A minibinder against a PadR family transcriptional regulator

The starting design was a helical minibinder of 74 residues, with two of its helices lying against the target, a PadR family transcriptional regulator.

Target sequence: MSKDSPFPGSWQRAMLPMLLLAELSSGQAHGYALSKTLQERGFGPIKGATLYPALAKLEASGFVETRWEEGQGGPGRKVYELSATGQTELNAQRASFEMLVQLVKSAGS

Starting design: MSERFLRQMKVADEFAEELGDEAVEKELAEIMDAGLATGDEDRAAREMARVMREKAARHPEKAEPLARILRQGQ

The predicted pose of the binder on its target:
């Protein structure tokens, strides 16, 4: 399996916050699980040093909420959940992204 | 988040990639997550370093590249 993303790294970094919100709109998840789900969807490998600062920023902005979940036989884990404000932000970002897609497609006929 | 913790996370990412071992990648990622959850970033950085040293000792065939990677975190 290729380790490379089909997207430039700068796009991956710019889009990662929106993609995290989008995955969380489907349900709560641990950070590692989020990264693996995105990788399976074809967004390429996501490094921990990229993932966790992005999640921390989303939490600091109020777009995700977190709670501690006790582990079974291992360390506990932080569970991420989309907040009401985060859902509103996701909706706005999806709308903005769609506008960008149309702009790109309409340039140069 | 502290710059030392971020640097150690980058070292851990490179370490796991060098090993190509998903179990090690997962273990290190869980320590990163716990460090952010508890706010004890120094402890998380030390724990990542401890785990990496333990795993490196079990892979003498990669001793030099793993040692080089670990030195980046010091």

Every structure and every verdict on binding came from prediction, not measurement.

On the binder's first helix, Met9 and Lys10 touched target Ala49, and Asp13 hydrogen bonded to the backbone of target Gly48 and Ala49. The second helix ran from target Tyr32 and Lys36, past Tyr52, to the strands carrying Trp68, Arg77, Lys78 and Tyr80. Each trial made substitutions in the best design so far, called the reference, and was compared with it. Substituted positions always belong to the binder.

Trial 1. The substitution was glutamate 25 to leucine, in the second helix. Glu25 had rested on target Tyr32, hydrogen bonded to it and formed a salt bridge with Lys36. The variant ranked lower, and the starting design remained the reference. Leu25 still touched Tyr32 but could make neither polar interaction. Binder Glu22 took over both, apparently without making up the loss.

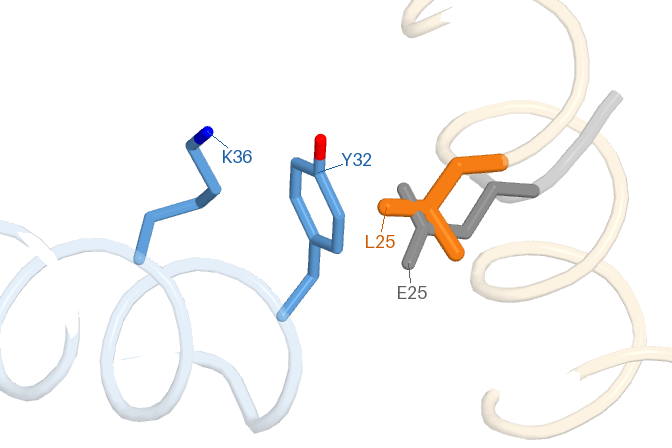
Glutamate 25 to leucine, with the old side chain in gray, the new one in orange, and target Tyr32 and Lys36 in blue. Here and below, any dashes link polar atoms that lie close in one sampled model; only those that persist from model to model count as bonds in the text.

Trial 2. Glutamate 14 to glutamine, in the first helix, came with aspartate 33 to glutamate, in the second. Glu14 had no lasting target contact, while Asp33 touched target Tyr52 and hydrogen bonded to Tyr80. Predicted affinity was higher, and both substitutions entered the reference. Gln14 stayed out of the interface. Glu33 kept the aspartate's contacts, leaned on target Lys78 and Tyr80, and hydrogen bonded to the Lys78 backbone, probably because its extra methylene brought the strand within reach.

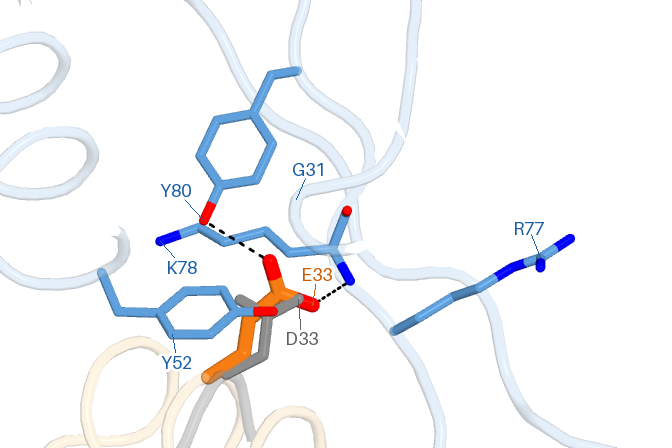
Aspartate 33 to glutamate, among target Tyr52, Lys78 and Tyr80.

Trial 3. Arginine 58 to glutamate reversed a charge on the third helix, at a site with no regular partner on the target. It was predicted to be beneficial and was carried forward. Glu58 found no partner either, so the contacts did not explain the gain.

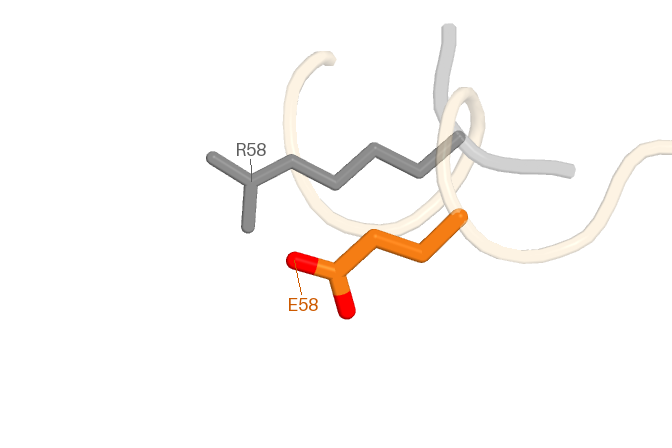
Arginine 58 to glutamate, with no target residue near enough to be drawn.

Trial 4. This trial paired glutamate 17 to aspartate with alanine 34 to leucine. Glu17, on the first helix, formed a salt bridge with target Lys47, and Ala34, on the second, grazed Trp68. The pair was predicted to be neutral and was not kept. Asp17 preserved the salt bridge and Leu34 settled against Trp68, so the added hydrophobic contact brought no evident net benefit.

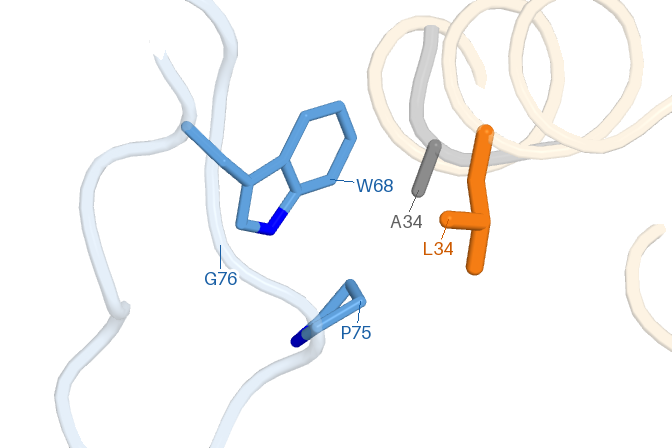
Alanine 34 to leucine, near target Trp68, Pro75 and Gly76.

Trial 5. Glutamate 30 to aspartate and glutamate 33 to arginine both faced the target's strands. Glu30 lay against target Arg77, and Glu33 held the Lys78 backbone and Tyr80. The design ranked far lower and was discarded. It could not be placed reliably on the target, leaving no contacts to read. A positive charge beside target Arg77 and Lys78 was plausibly unwelcome, though the two substitutions were not separated.

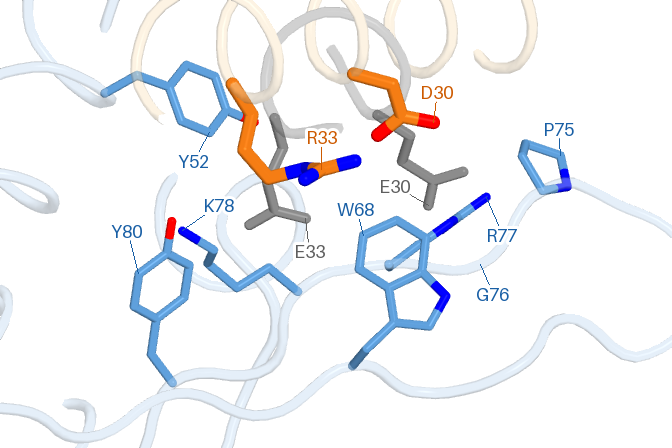
Glutamate 33 to arginine and glutamate 30 to aspartate, with target Tyr52, Arg77, Lys78 and Tyr80.

Trial 6. Glutamate 17 to aspartate returned, now with alanine 29 to isoleucine. Glu17 paired with target Lys47, while Ala29, on the second helix, sat against Tyr32 and Tyr52. Predicted affinity was much lower, and the reference stood. Asp17 kept its salt bridge, but the binder shifted and Ile29 touched only Tyr32. Despite new contacts elsewhere, binder Glu25 lost its hold on target Tyr32 and Lys36. Since Asp17 had been tolerated in trial 4, the likelier cause was isoleucine, whose branch near the backbone may have fitted poorly.

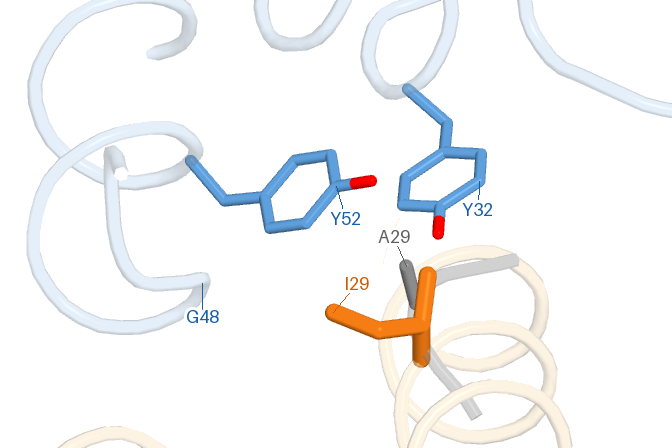
Alanine 29 to isoleucine, beside target Tyr32, Gly48 and Tyr52.

Trial 7. Glutamate 33 to aspartate restored the starting residue at the site touching target Tyr52, Lys78 and Tyr80. This was predicted to be strongly deleterious, so Glu33 stayed. Asp33 retained Tyr52 and the hydrogen bond to Tyr80 but no longer reached Lys78. Added contacts from binder Lys10 and Asp13 did not compensate. This lone substitution supported the idea that side-chain length at position 33 had mattered in trial 2.

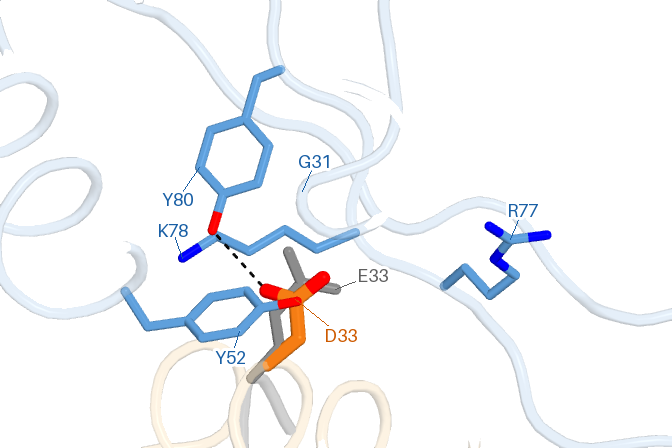
Glutamate 33 to aspartate, with target Tyr52, Lys78 and Tyr80.

Trial 8. Glutamate 33 to tyrosine put an aromatic ring in place of the carboxylate that bonded to target Tyr80 and the Lys78 backbone. The variant was expected to be a much weaker binder and was dropped. No trustworthy pose emerged. Presumably the bulky, uncharged ring could not reproduce the glutamate's hydrogen bonds.

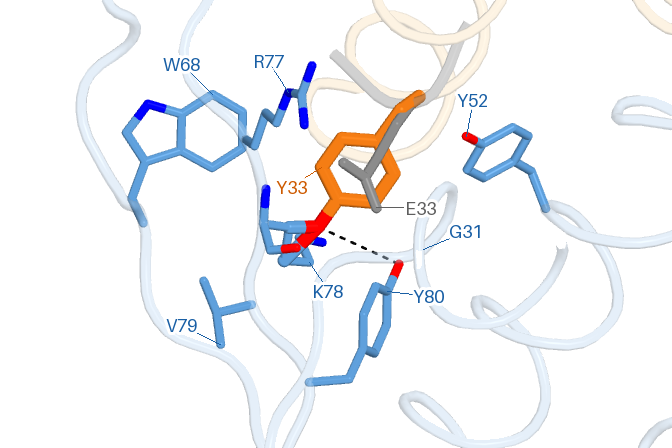
Glutamate 33 to tyrosine, among target Tyr52, Trp68, Lys78 and Tyr80.

Trial 9. Glutamate 22 to proline was combined with glutamate 33 to aspartate. Glu22, early in the second helix, only brushed target Tyr32 and Lys36, whereas Glu33 engaged Tyr52, Lys78 and Tyr80. The combination ranked far lower and was set aside. Pro22 made no stable contact, Asp33 kept only Tyr52, and binder Glu25 lost its hydrogen bond to target Tyr32. Aspartate alone had already been very costly, so the proline's share was unclear.

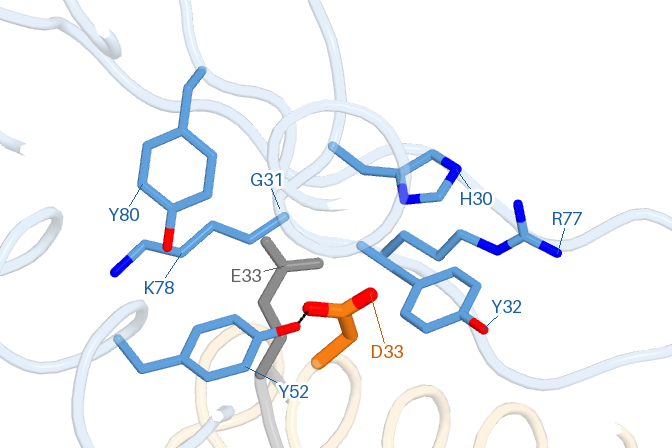
Glutamate 33 to aspartate, shown with target Tyr32, Tyr52, Lys78 and Tyr80.

Trial 10. The substitutions were lysine 10 to methionine and glutamate 22 to tyrosine. In the reference, Lys10 skimmed target Ala49, and Glu22 made glancing contact with Tyr32 and Lys36. Together they were predicted to be highly damaging, and neither was kept. Met10 and binder Leu6 now rested on Ala49, while Tyr22 scarcely met Tyr32. Farther along, binder Glu30 left target Arg77 and binder Glu33 lost both hydrogen bonds, which probably outweighed the new packing.

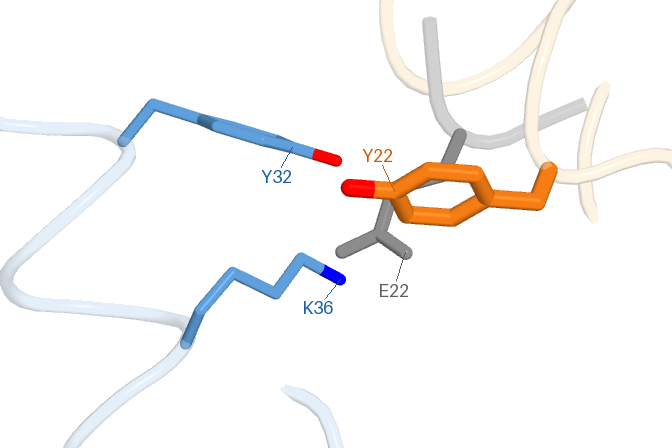
Glutamate 22 to tyrosine, near target Tyr32 and Lys36.

Trial 11. Glutamate 25 to isoleucine again replaced the polar partner of target Tyr32 and Lys36. Predicted affinity fell far below that of the reference, which was retained. Like leucine, Ile25 merely touched Tyr32, and binder Glu22 picked up the polar interactions. Binder Glu33 also lost its packing against target Tyr80. Both hydrophobic replacements suggested that this site needed the carboxylate as well as surface contact.

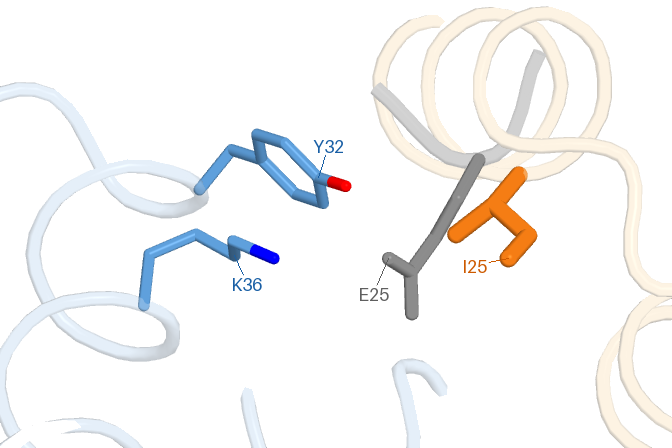
Glutamate 25 to isoleucine, beside target Tyr32 and Lys36.

Trial 12. Glutamate 30 to phenylalanine changed a residue lying against target Arg77. The design ranked much lower and went no further. Phe30 touched both Arg77 and Tyr32, but binder Glu33 traded its hydrogen bonds with target Lys78 and Tyr80 for one to the Gly31 backbone. The ring seemed to gain its contact at that neighbor's expense.

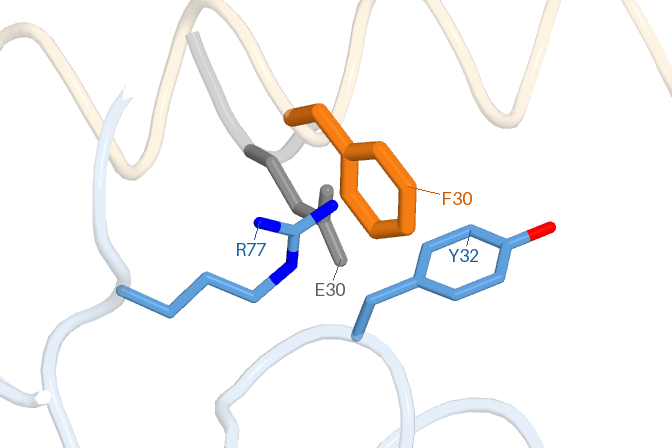
Glutamate 30 to phenylalanine, with target Tyr32 and Arg77.

Trial 13. Glutamate 22 to phenylalanine accompanied leucine 36 to tryptophan. Glu22 lay at the fringe of target Tyr32 and Lys36, and Leu36, late in the second helix, covered Tyr52 and Pro53. The result was expected to be a far weaker binder, leaving the reference unchanged. Its placement was too uncertain to assign contacts. Tryptophan may have been too large for the leucine's space, but the phenylalanine could also have contributed.

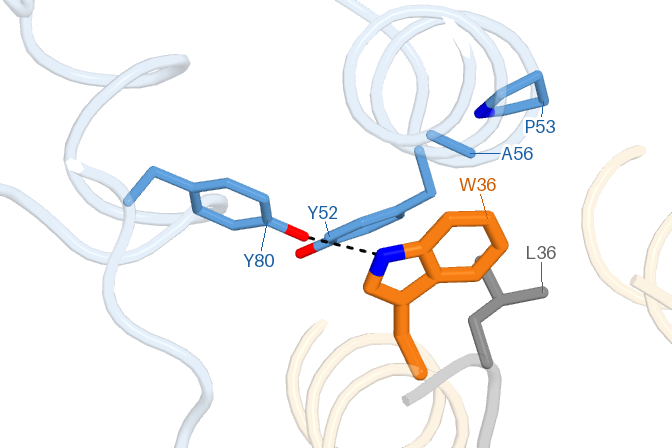
Leucine 36 to tryptophan, near target Tyr52, Pro53, Ala56 and Tyr80.

Trial 14. Alanine 29 to phenylalanine came with glutamate 30 to isoleucine. Ala29 had touched target Tyr32 and Tyr52, and Glu30 had touched Arg77. The pair was predicted to be advantageous, and this design became the reference. Phe29 kept both tyrosines and also reached target Lys47, Gly48 and Leu51, while Ile30 lay against Pro75 and Arg77. The flat ring probably filled space between the target's helices that alanine had left empty, although neither substitution was tested alone.

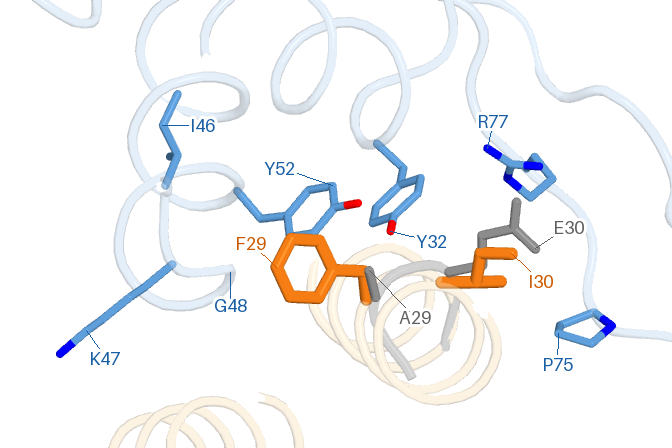
Alanine 29 to phenylalanine and glutamate 30 to isoleucine, with target Tyr32, Gly48, Tyr52, Pro75 and Arg77.

Trial 15. Lysine 26 to asparagine was joined by phenylalanine 29 to glutamine. Lys26, on the second helix, rested on target Tyr32 close to the like charge of Arg77, and Phe29 spanned Tyr32, Lys47, Gly48, Leu51 and Tyr52. Predicted affinity was lower, and the reference held. Asn26 kept Tyr32 and hydrogen bonded to Arg77. Gln29 hydrogen bonded to Tyr52 but gave up Lys47 and Leu51, and binder Ala37 left target Lys78. The new hydrogen bonds apparently did not repay the lost packing.

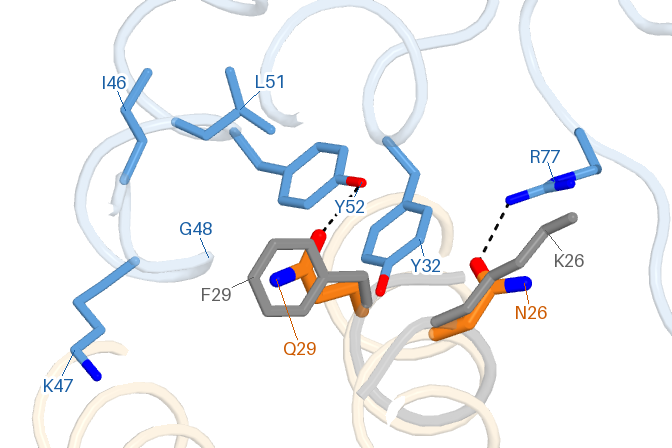
Phenylalanine 29 to glutamine and lysine 26 to asparagine, with target Tyr32, Leu51, Tyr52 and Arg77.

Trial 16. Aspartate 13 to tryptophan was paired with leucine 36 to glycine. Asp13 had bonded to the backbone of target Gly48 and Ala49, and Leu36 had covered Tyr52 and Pro53. The variant ranked far lower and was not adopted. Trp13 touched Gly48, Ala49 and Tyr52 without those hydrogen bonds, and Gly36 made no lasting contact. Other contacts rearranged, with binder Glu22 replacing Glu25 in the salt bridge to target Lys36. Losing either the backbone bonds or the leucine's packing could have been responsible, and glycine also tends to loosen helices.

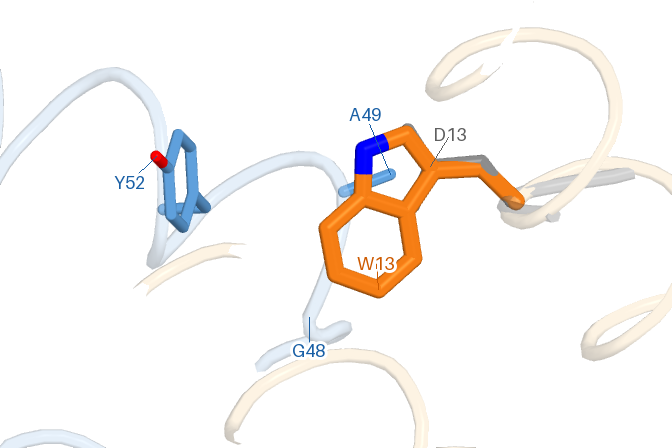
Aspartate 13 to tryptophan, with the old binder laid onto the new pose beside target Gly48, Ala49 and Tyr52.

The best design overall came from trial 14. It ranked far higher than the start, and its interface was predicted with confidence.

Final design: MSERFLRQMKVADQFAEELGDEAVEKELFIIMEAGLATGDEDRAAREMARVMREKAAEHPEKAEPLARILRQGQ

It carried glutamate 14 to glutamine, alanine 29 to phenylalanine, glutamate 30 to isoleucine, aspartate 33 to glutamate and arginine 58 to glutamate.

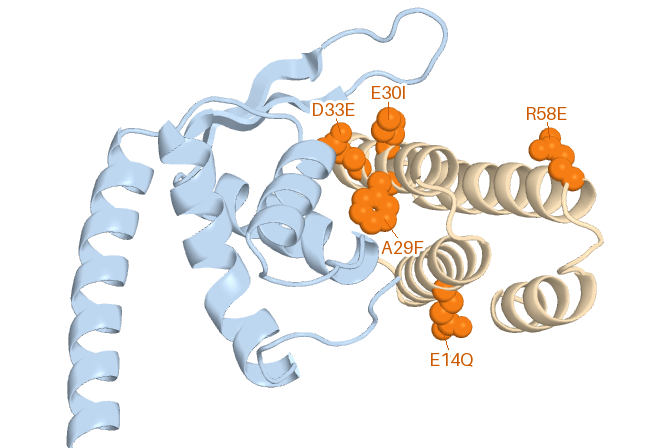
The whole final complex, with the target in pale blue, the binder in pale orange and the side chains that differ from the start as orange spheres.

Against this target, the predictions favored a second helix combining hydrophobic packing with two glutamate anchors. Glu25 held target Tyr32 and Lys36, and Glu33 had the length to bond with both Tyr80 and the Lys78 backbone. Between them, the favored pair was an aromatic ring at 29, facing target Tyr32, Leu51 and Tyr52, and isoleucine at 30, against Pro75 and Arg77. The best design also kept Met32 and Leu36 on target Tyr52, and Asp13 on the backbone of target Gly48 and Ala49, though none of these was tested alone.

The predictions disfavored hydrophobic replacements at 25, phenylalanine at 30, and a shorter or aromatic residue at 33. On the less direct evidence of paired substitutions, they also disfavored arginine at 33, isoleucine or glutamine at 29, tryptophan at 13, aromatic residues at 22, and tryptophan or glycine at 36. Above all, they weighed against adding contact at the cost of either glutamate's hydrogen bonds.